The target was the bacterial alkaline phosphatase synthesis transcriptional regulatory protein PhoP.

Target sequence: MAKIAIIDDDPDIVDASSLVLQSKGYDVITASNPTDGYKIVMEQNPDLIILDVMMIEPDDGFFLAQKFRKMNIDTPIIMYTSVSKSLGMEFGASEMVPVDDFVEKPISPETLVDKVEKLLAIHLKE

Starting antibody Fv, with heavy (HC) and light (LC) chains each numbered sequentially: VH: QVQLQESGPGLVKPSQTLSLTCSFSGFSLSTSDMTVGWIRQPSGKGLEWLAHIYWNDQKRYNPSLKSRLTISKDTSKNQVSLKITSVTAADTAVYFCARRELFSYESDSWGQGTLVTVSS VL: DIQMTQSTSSLSASVGDRVTITCRASQSIVAFLNWYQQKPGKAVKLLIYWADDLQSGVPSRFSGSGSGTDYTLTISSLQQEDFATYFCQQTASITKTFGQGTKLEIK

A model of the two together, with the target as the first chain:
């Protein structure tokens, strides 16, 4: 059973995303801030990470993703965020962040599940 | 190219309002990806973070001082201001402004600081 | 608030020495920690971010380490220009608390 980490300070996003992923049989672990997010990834080794950009600082998620890659953690990362309104930045869209997908909120639960399943299928075959 | 300069009154009497201005060049808070904040250092003591303001006008304050602090920006003048109300001798310090570019620490930069003394 | 403690307020050392400065958080900050250098009359300089990432332009003799609550700044071979005060800062919470500082003095 694949384990999905959701790192997002919005409890509505966490609750909605957890419910849909759990209905598909995934084990879901969550964190609401960057320090707990780092901890659950290091300690529980999820198979995929859904990561918000904006938490305590507007760039926390980007720095977390960079830190994971620097530590040779190749776990698939979906950046799931409201980035288009807040930044209007080409940089914020993935230019310096080595992530597997970049998804602007909101998307349907079905679309989120499809993205998770595609990345898990690719990563697990390796 | 990036420069920040603090300015303030030098001397302020107790109970008055301290007004500080950070004037900067080489970047703009009207575009995305910048944060400017204030840090102070009493003589012979450590650094104390006060507040910062984001490009999108979101603000964060040190909770122990929040009731006395107001941070604001004037993007047309490239300035960030801090007001501290009801000052006491405990507010005597060197006041620094500092900038951080989001998504990069490569452009973290501080001003030289300005001394403010609270004395009757 | 997360309190940051630098238990040593001053250190004496000679050029060429290996120096270690420590910083402890009151709760886990999971690598959300910066190190700064302060010299009188100069702008404060960021040295290390995210516990162990070296800022561009900072000499490789500076390094950071630690996790959880305990963090260390190391200068592998002290140079004349390294005599300064060093501060840690946690960035894990809204309140960006600093340690009290460690003054590094020439012996």
């Amino acid at each position: 059973m694949a384990k999905i980490a959701i790192i997002d300070d919005d409890p509505d996003i966490v609750d909605a995303s957890s419910l849909v992923l759990q209905s598909k049989g995934y084990d879901v672990i969550t964190a609401s801030n960057p320090t707990d997010g780092y901890k659950i990834v290091m300690e529980q080794n999820p198979d995929l990470i859904i990561l918000d950009v904006m938490m305590i600082e507007p760039d926390d998620g980007f720095f977390l993703a960079q830190k994971f890659r620097k530590m040779n953690i190749d776990t698939p990362i979906i950046m799931y965020t409201s980035v288009s309104k807040s930044l209007g930045m080409e940089f914020g869209a993935s230019e310096m962040v080595p992530v597997d997908d970049f998804v602007e909120k909101p998307i349907s639960p079905e679309t989120l599940v499809d993205k998770v399943e595609k990345l898990l299928a690719i990563h697990l075959k390796e | 190219q990036v420069q920040l300069q603090e300015s303030g009154p030098g001397l302020v009497k107790p109970s008055q309002t301290l007004s500080l201005t950070c004037s900067f060049s080489g970047f703009s808070l009207s575009t995305s990806d910048m944060t400017v904040g204030w840090i102070r250092q009493p003589s012979g003591k450590g650094l104390e973070w006060l507040a910062h303001i984001y490009w999108n006008d979101q603000k964060r304050y040190n909770p122990s001082l929040k009731s006395r602090l107001t941070i604001s920006k004037d993007t047309s003048k490239n300035q960030v201001s801090l007001k501290i109300t009801s000052v006491t001798a405990a507010d005597t310090a060197v006041y620094f402004c500092a900038r951080r570019e989001l998504f990069s620490y490569e452009s973290d930069s501080w001003g030289q600081g300005t001394l403010v003394t609270v004395s009757s | 608030d997360i309190q940051m403690t630098q238990s040593t307020s001053s250190l004496s050392a000679s050029v060429g020495d290996r120096v270690t400065i420590t910083c402890r958080a009151s709760q886990s900050i999971v690598a959300f920690l910066n190190w700064y250098q302060q010299k009188p009359g100069k702008a404060v300089k960021l040295l290390i971010y995210w516990a162990d990432d070296l800022q561009s332009g900072v000499p490789s003799r500076f390094s950071g380490s630690g996790s959880g609550t305990d963090y260390t700044l190391t200068i592998s071979s002290l140079q004349q220009e390294d005599f300064a005060t060093y501060f840690c800062q946690q960035t894990a919470s809204i309140t960006k608390t600093f340690g009290q500082g460690t003054k590094l003095e020439i012996k």

All structures and effects on binding were predicted by computer rather than measured.

Design 1, HC H52N + HC F103W + LC A92Y, was a poorer predicted binder than the starting antibody. HC F103 had nestled among target V53, D59, F62, L87 and F91, while the other two positions only grazed PhoP. Tryptophan may have been too bulky for that mostly hydrophobic pocket, but the complex could not be modelled reliably, so the cause remained open.

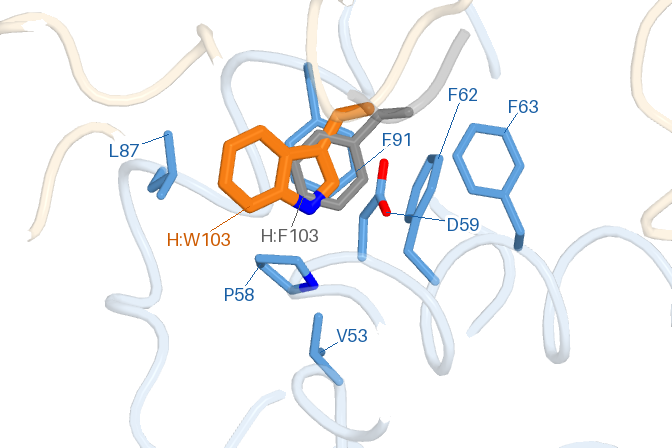
HC F103W is shown near target V53, F62, L87 and F91, with the old side chain gray, the new one orange and target residues blue. Here and below, any dashes link polar atoms that lie close in one sampled model; the description keeps to bonds found in a majority of the models.

Design 2, HC E106R + LC V30A + LC I94L, underperformed the starting antibody in silico. Only LC V30 had made substantial contact, against target T35 and Y38. Alanine offered less surface to that helix, but without a trustworthy binding geometry no single mutation could be blamed.

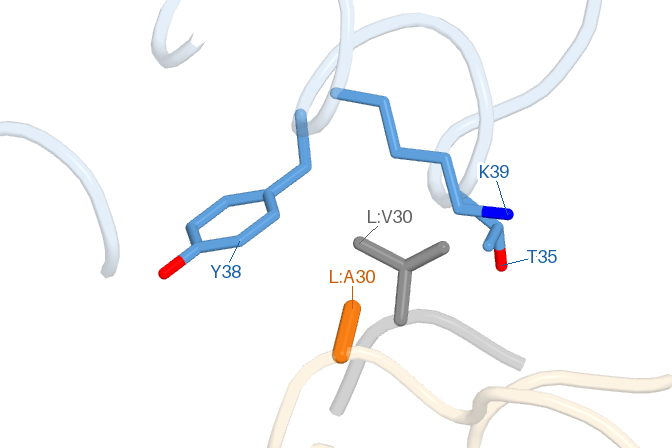
LC V30A is shown with target T35, Y38 and K39.

With HC D33L in design 3, the modelled interface improved greatly, and this became the running best. The aspartate in CDR-H1 had lacked a stable partner, whereas leucine lay against target L87 and M89. Replacing a charge with a nonpolar side chain probably let this hydrophobic patch be buried, outweighing the lost packing between LC K96 and target E57.

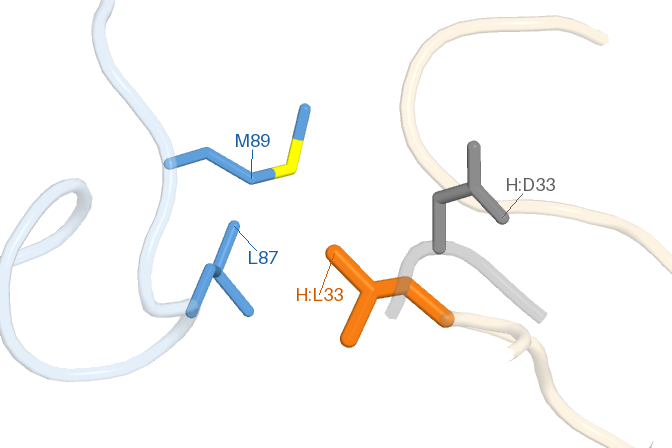
HC D33L is shown with target L87 and M89.

Design 4 added LC T95V and left predicted binding essentially unchanged. Neither threonine nor the similarly shaped valine engaged PhoP from this CDR-L3 position, and the mutation was not kept.

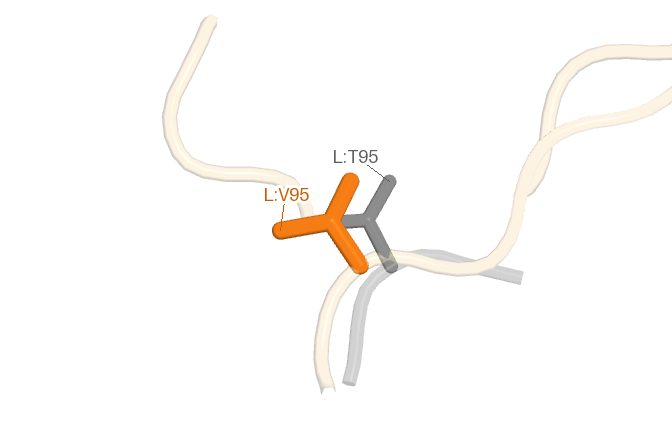
LC T95V is shown, with no target residue near enough to draw.

Design 5, HC W55L + HC L102I + LC K96S, was a much poorer predicted binder than the running best. HC W55 had covered target M54, P58 and L87, of which leucine reached only L87. Serine at LC 96 gave up the salt bridge to target E57, while HC I102 still met target P58 and added D59. The lost aromatic surface and charge pair were both plausible causes, but they were not separated.

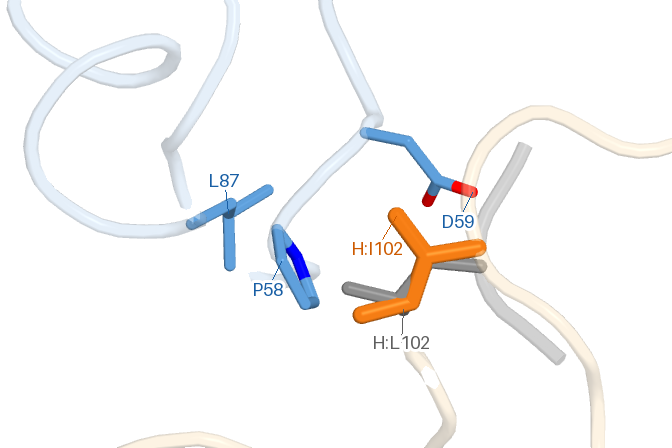
HC L102I is shown with target P58, D59 and L87.

In design 6, HC R100H, the modelled interface deteriorated sharply. The CDR-H3 arginine had formed a salt bridge with target D59, which histidine scarcely reached, and HC W55 also lost contact with target P58. Being shorter and mostly neutral, histidine was probably a poor partner for this acidic loop.

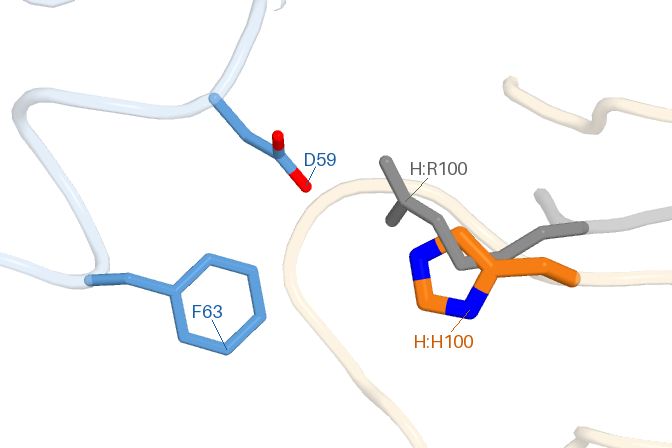
HC R100H is shown with target D59 and F63.

Design 7, HC F103L, underperformed by a wide margin in silico. Leucine kept target F62 and F91 and picked up V97, but lost V53, L87 and D59, including the backbone hydrogen bond. LC W50 also lost its backbone hydrogen bond to target K67. The pocket appeared to need the shape of the phenyl ring as well as its hydrophobicity.

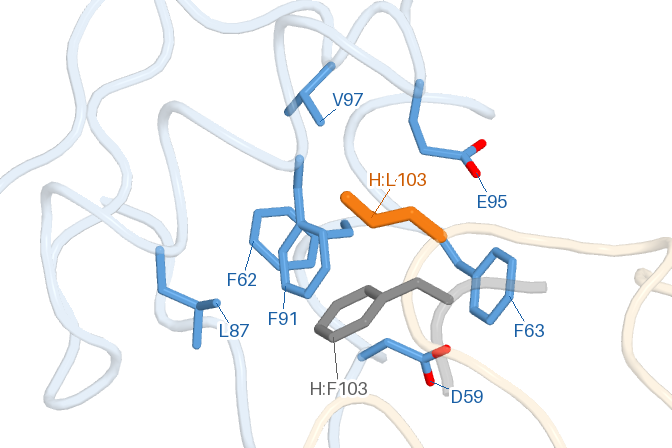
HC F103L is shown with target D59, F62, L87, F91 and V97.

Design 8 introduced LC F32K and was a better predicted binder, so the mutation joined HC D33L in the running best. The CDR-L1 phenylalanine had rested on target P34 and T35. Lysine instead formed a salt bridge with target D60, and LC Y49 gained contact with target F63. Beside this acidic stretch, a complementary charge seemed more useful than a ring.

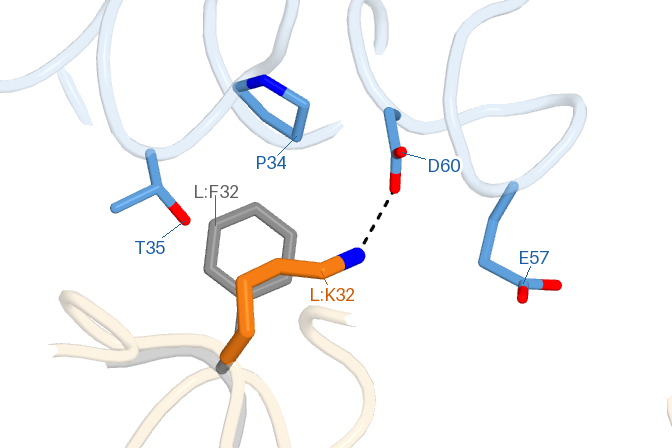
LC F32K is shown with target P34, T35, E57 and D60.

With HC Y54R + HC Y105D + LC I29N in design 9, the modelled interface deteriorated. HC R54 made a salt bridge to target E57 and a hydrogen bond to the I56 backbone, and LC N29 reached target K39. However, HC D105 largely gave up the tyrosine's contact with target F63, and LC V30 lost its packing against target T35 and Y38. The new polar contacts may not have repaid these losses, especially with an added carboxylate near an aromatic surface.

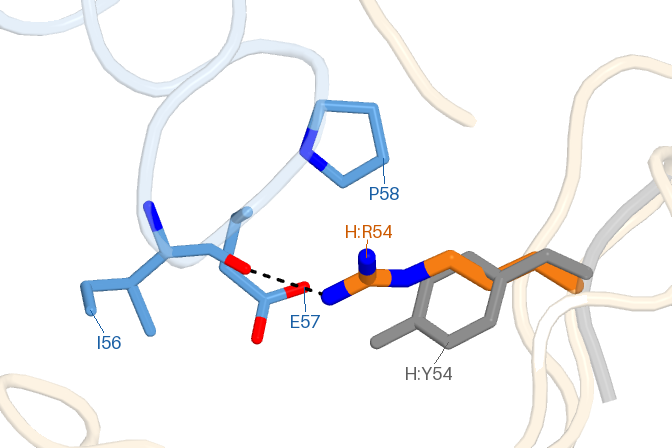
HC Y54R is shown with target I56, E57 and P58.

Design 10, LC V30I, performed on a par with the running best in silico and was set aside. Isoleucine retained target T35 and Y38 and extended to K39, but the extra contact brought no evident benefit.

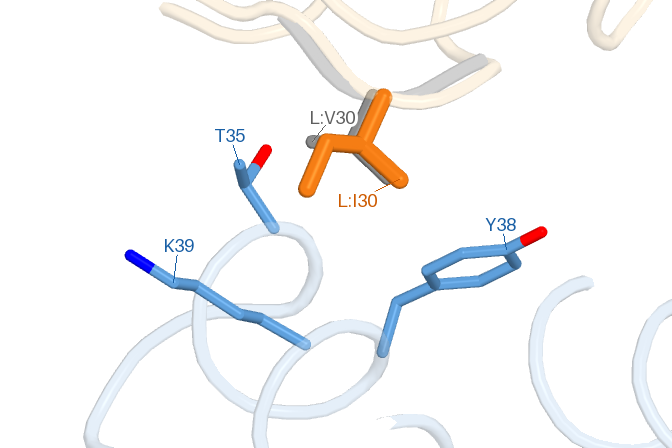
LC V30I is shown with target T35, Y38 and K39.

Design 11, HC E101I + HC L102F + LC V30G, was a comparable predicted binder and was not adopted. HC 101 stayed out of contact, and HC F102 kept target P58 while trading L87 for D59. Glycine at LC 30 nearly let go of target T35 and Y38. Its neighbours may have compensated, as LC I29 gained a backbone hydrogen bond to the former and LC A31 settled against the latter.

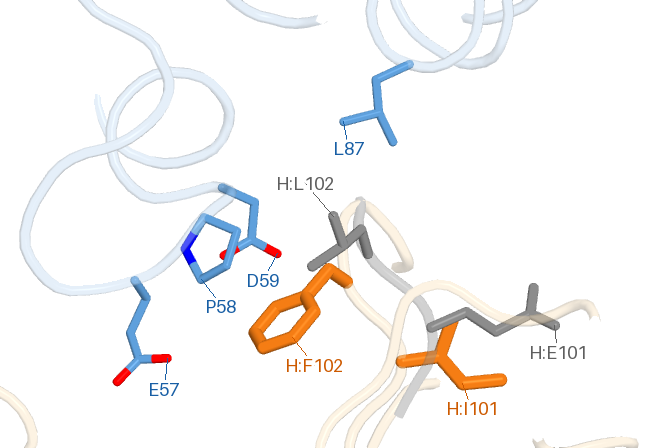
HC L102F + HC E101I are shown with target E57, P58, D59 and L87.

Design 12 combined HC W55L + LC K32H + LC S93Y, and the modelled interface deteriorated severely. HC L55 held none of the tryptophan's contacts, and HC L33 came away from target L87. LC H32 touched target P34 but lacked the salt bridge to D60, while LC 93 remained peripheral. As in design 5, an aromatic surface and a charge pair disappeared together, so their shares of the damage were unknown.

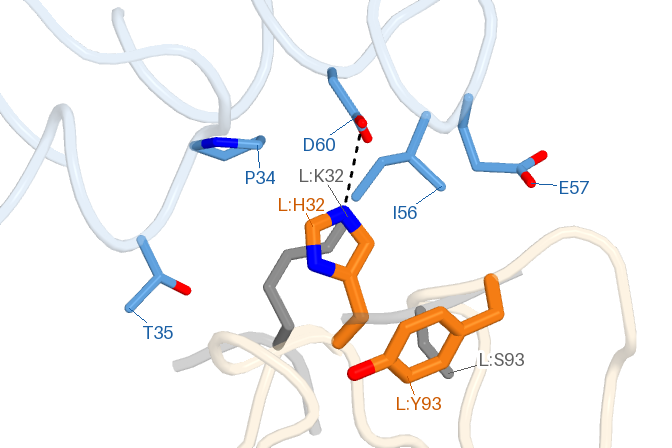
LC K32H + LC S93Y are shown with target P34, I56 and D60.

Design 13, HC L102Y, underperformed in silico. Leucine had lain against target P58 and L87, whereas tyrosine ran along E57, P58 and D59 and hydrogen bonded to E57. Meanwhile HC Y54 lost its own bond to that glutamate, and HC W55 and HC F103 both lost target L87. Since phenylalanine had been tolerated alongside other mutations in design 11, the hydroxyl may have been what unsettled the neighbours.

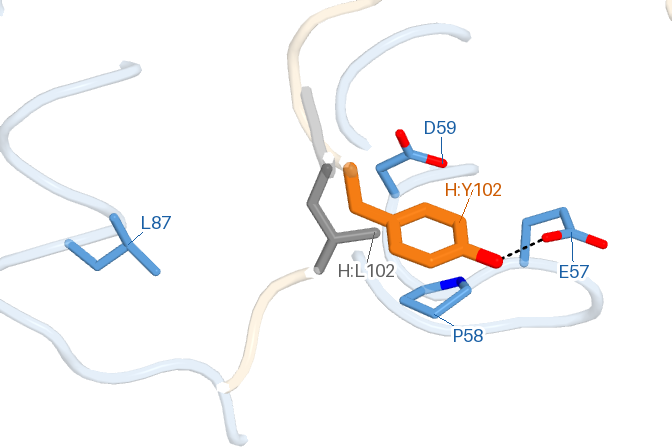
HC L102Y is shown with target E57, P58, D59 and L87.

Design 14, HC V36F + LC S28F + LC A51L, outperformed the running best in silico, and all three mutations were carried forward. HC 36 and LC 51 had no lasting contact with PhoP before or after, and LC F28 only brushed target T35 and K39. Elsewhere, LC A31 gained target Y38 while LC Y49 lost target F63. These contacts did not explain the gain, although the larger side chains might have adjusted how the loops sat.

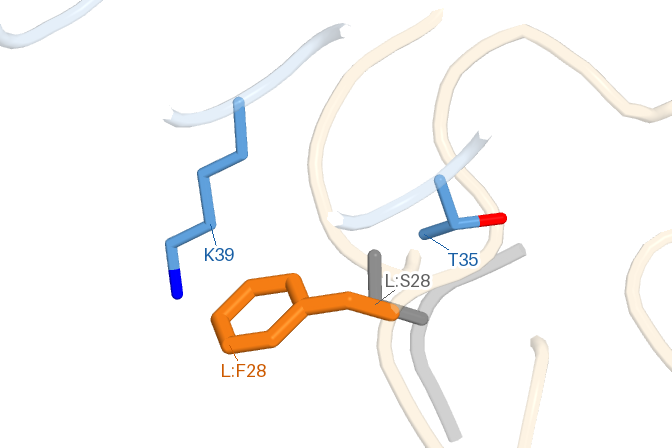
LC S28F is shown with target T35 and K39.

With LC A31M in design 15, the modelled interface neither improved nor deteriorated, so alanine stayed. Methionine preserved the contact with target Y38 and also reached K67. Ordering such a flexible side chain may have cost about as much as the added contact supplied.

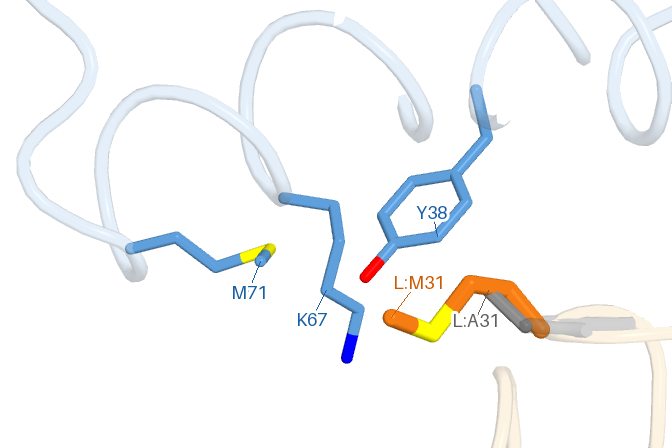
LC A31M is shown with target Y38, K67 and M71.

Design 16, HC F103G + LC V30A + LC K32F, was a poorer predicted binder. Glycine vacated the hydrophobic pocket and made a backbone hydrogen bond to target Q66 instead. Restoring LC F32 removed the salt bridge to target D60, while LC A30 kept the valine's partners. The antibody also shifted on PhoP and rearranged other contacts, so the result agreed with designs 7 and 8 without isolating a cause.

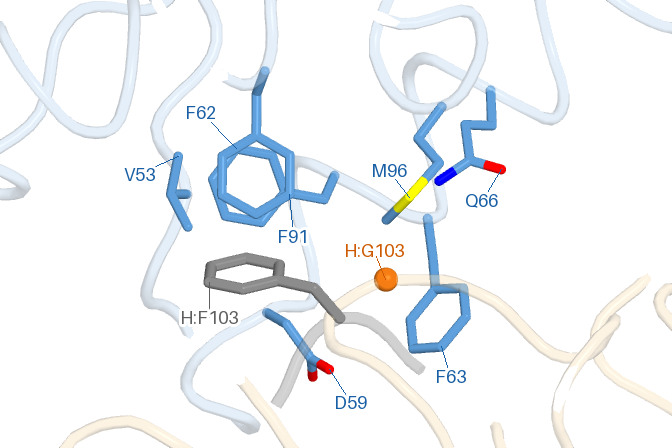
HC F103G is shown with target V53, D59, F62, Q66 and F91.

Design 17, HC R60Y, roughly matched the running best in silico and was not retained. The CDR-H2 arginine had made a salt bridge to target E57 and a hydrogen bond to the I56 backbone, and tyrosine made neither. Those bonds may have been dispensable because HC Y54 and LC K96 also engaged target E57.

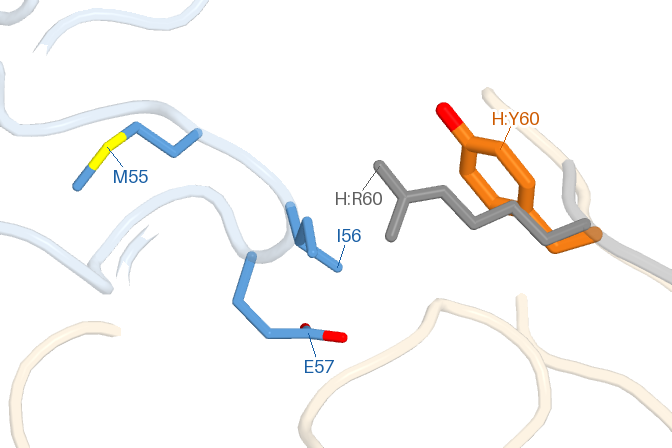
HC R60Y is shown with target M55, I56 and E57.

The best overall was design 14, a far better predicted binder than the starting antibody. It carried HC D33L + HC V36F + LC S28F + LC F32K + LC A51L.

Final sequence: VH: QVQLQESGPGLVKPSQTLSLTCSFSGFSLSTSLMTFGWIRQPSGKGLEWLAHIYWNDQKRYNPSLKSRLTISKDTSKNQVSLKITSVTAADTAVYFCARRELFSYESDSWGQGTLVTVSS VL: DIQMTQSTSSLSASVGDRVTITCRASQFIVAKLNWYQQKPGKAVKLLIYWLDDLQSGVPSRFSGSGSGTDYTLTISSLQQEDFATYFCQQTASITKTFGQGTKLEIK

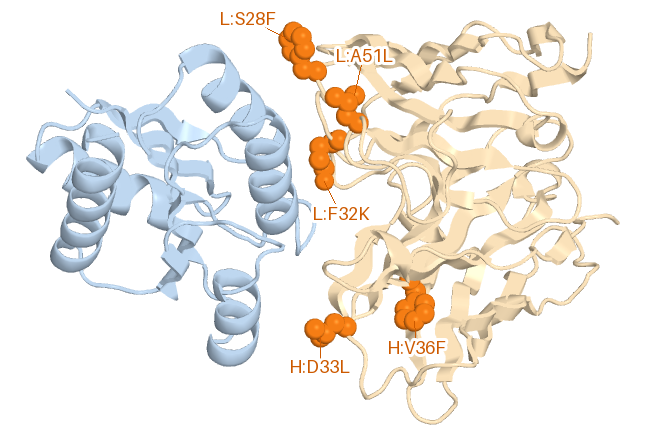
The final complex is shown with the target pale blue, the binder pale orange and the side chains that differ from the start as orange spheres.

The predictions favored a binder that covered PhoP's hydrophobic surface and offered positive charge to its acidic stretch. The clearest nonpolar preferences were phenylalanine at HC 103, in the pocket around target F62 and F91, and leucine at HC 33, against target L87. The clearest charge preferences were arginine at HC 100 for target D59 and lysine at LC 32 for target D60. Combined mutations suggested, less directly, keeping the aromatic HC W55 and HC Y105, the basic LC K96, and HC F36, LC F28 and LC L51 as a group. LC W50 against target F63, L64 and K67, and the acidic LC D52 and LC D53 facing target lysines, also belonged to the modelled interface but were never varied.

LC 30, LC 31, LC 95 and HC 60 tolerated changes without gain. The predictions disfavored replacing the ring at HC 103, giving up the salt bridges to target D59 or D60, and placing tyrosine at HC 102, where a new hydrogen bond came at the expense of established contacts.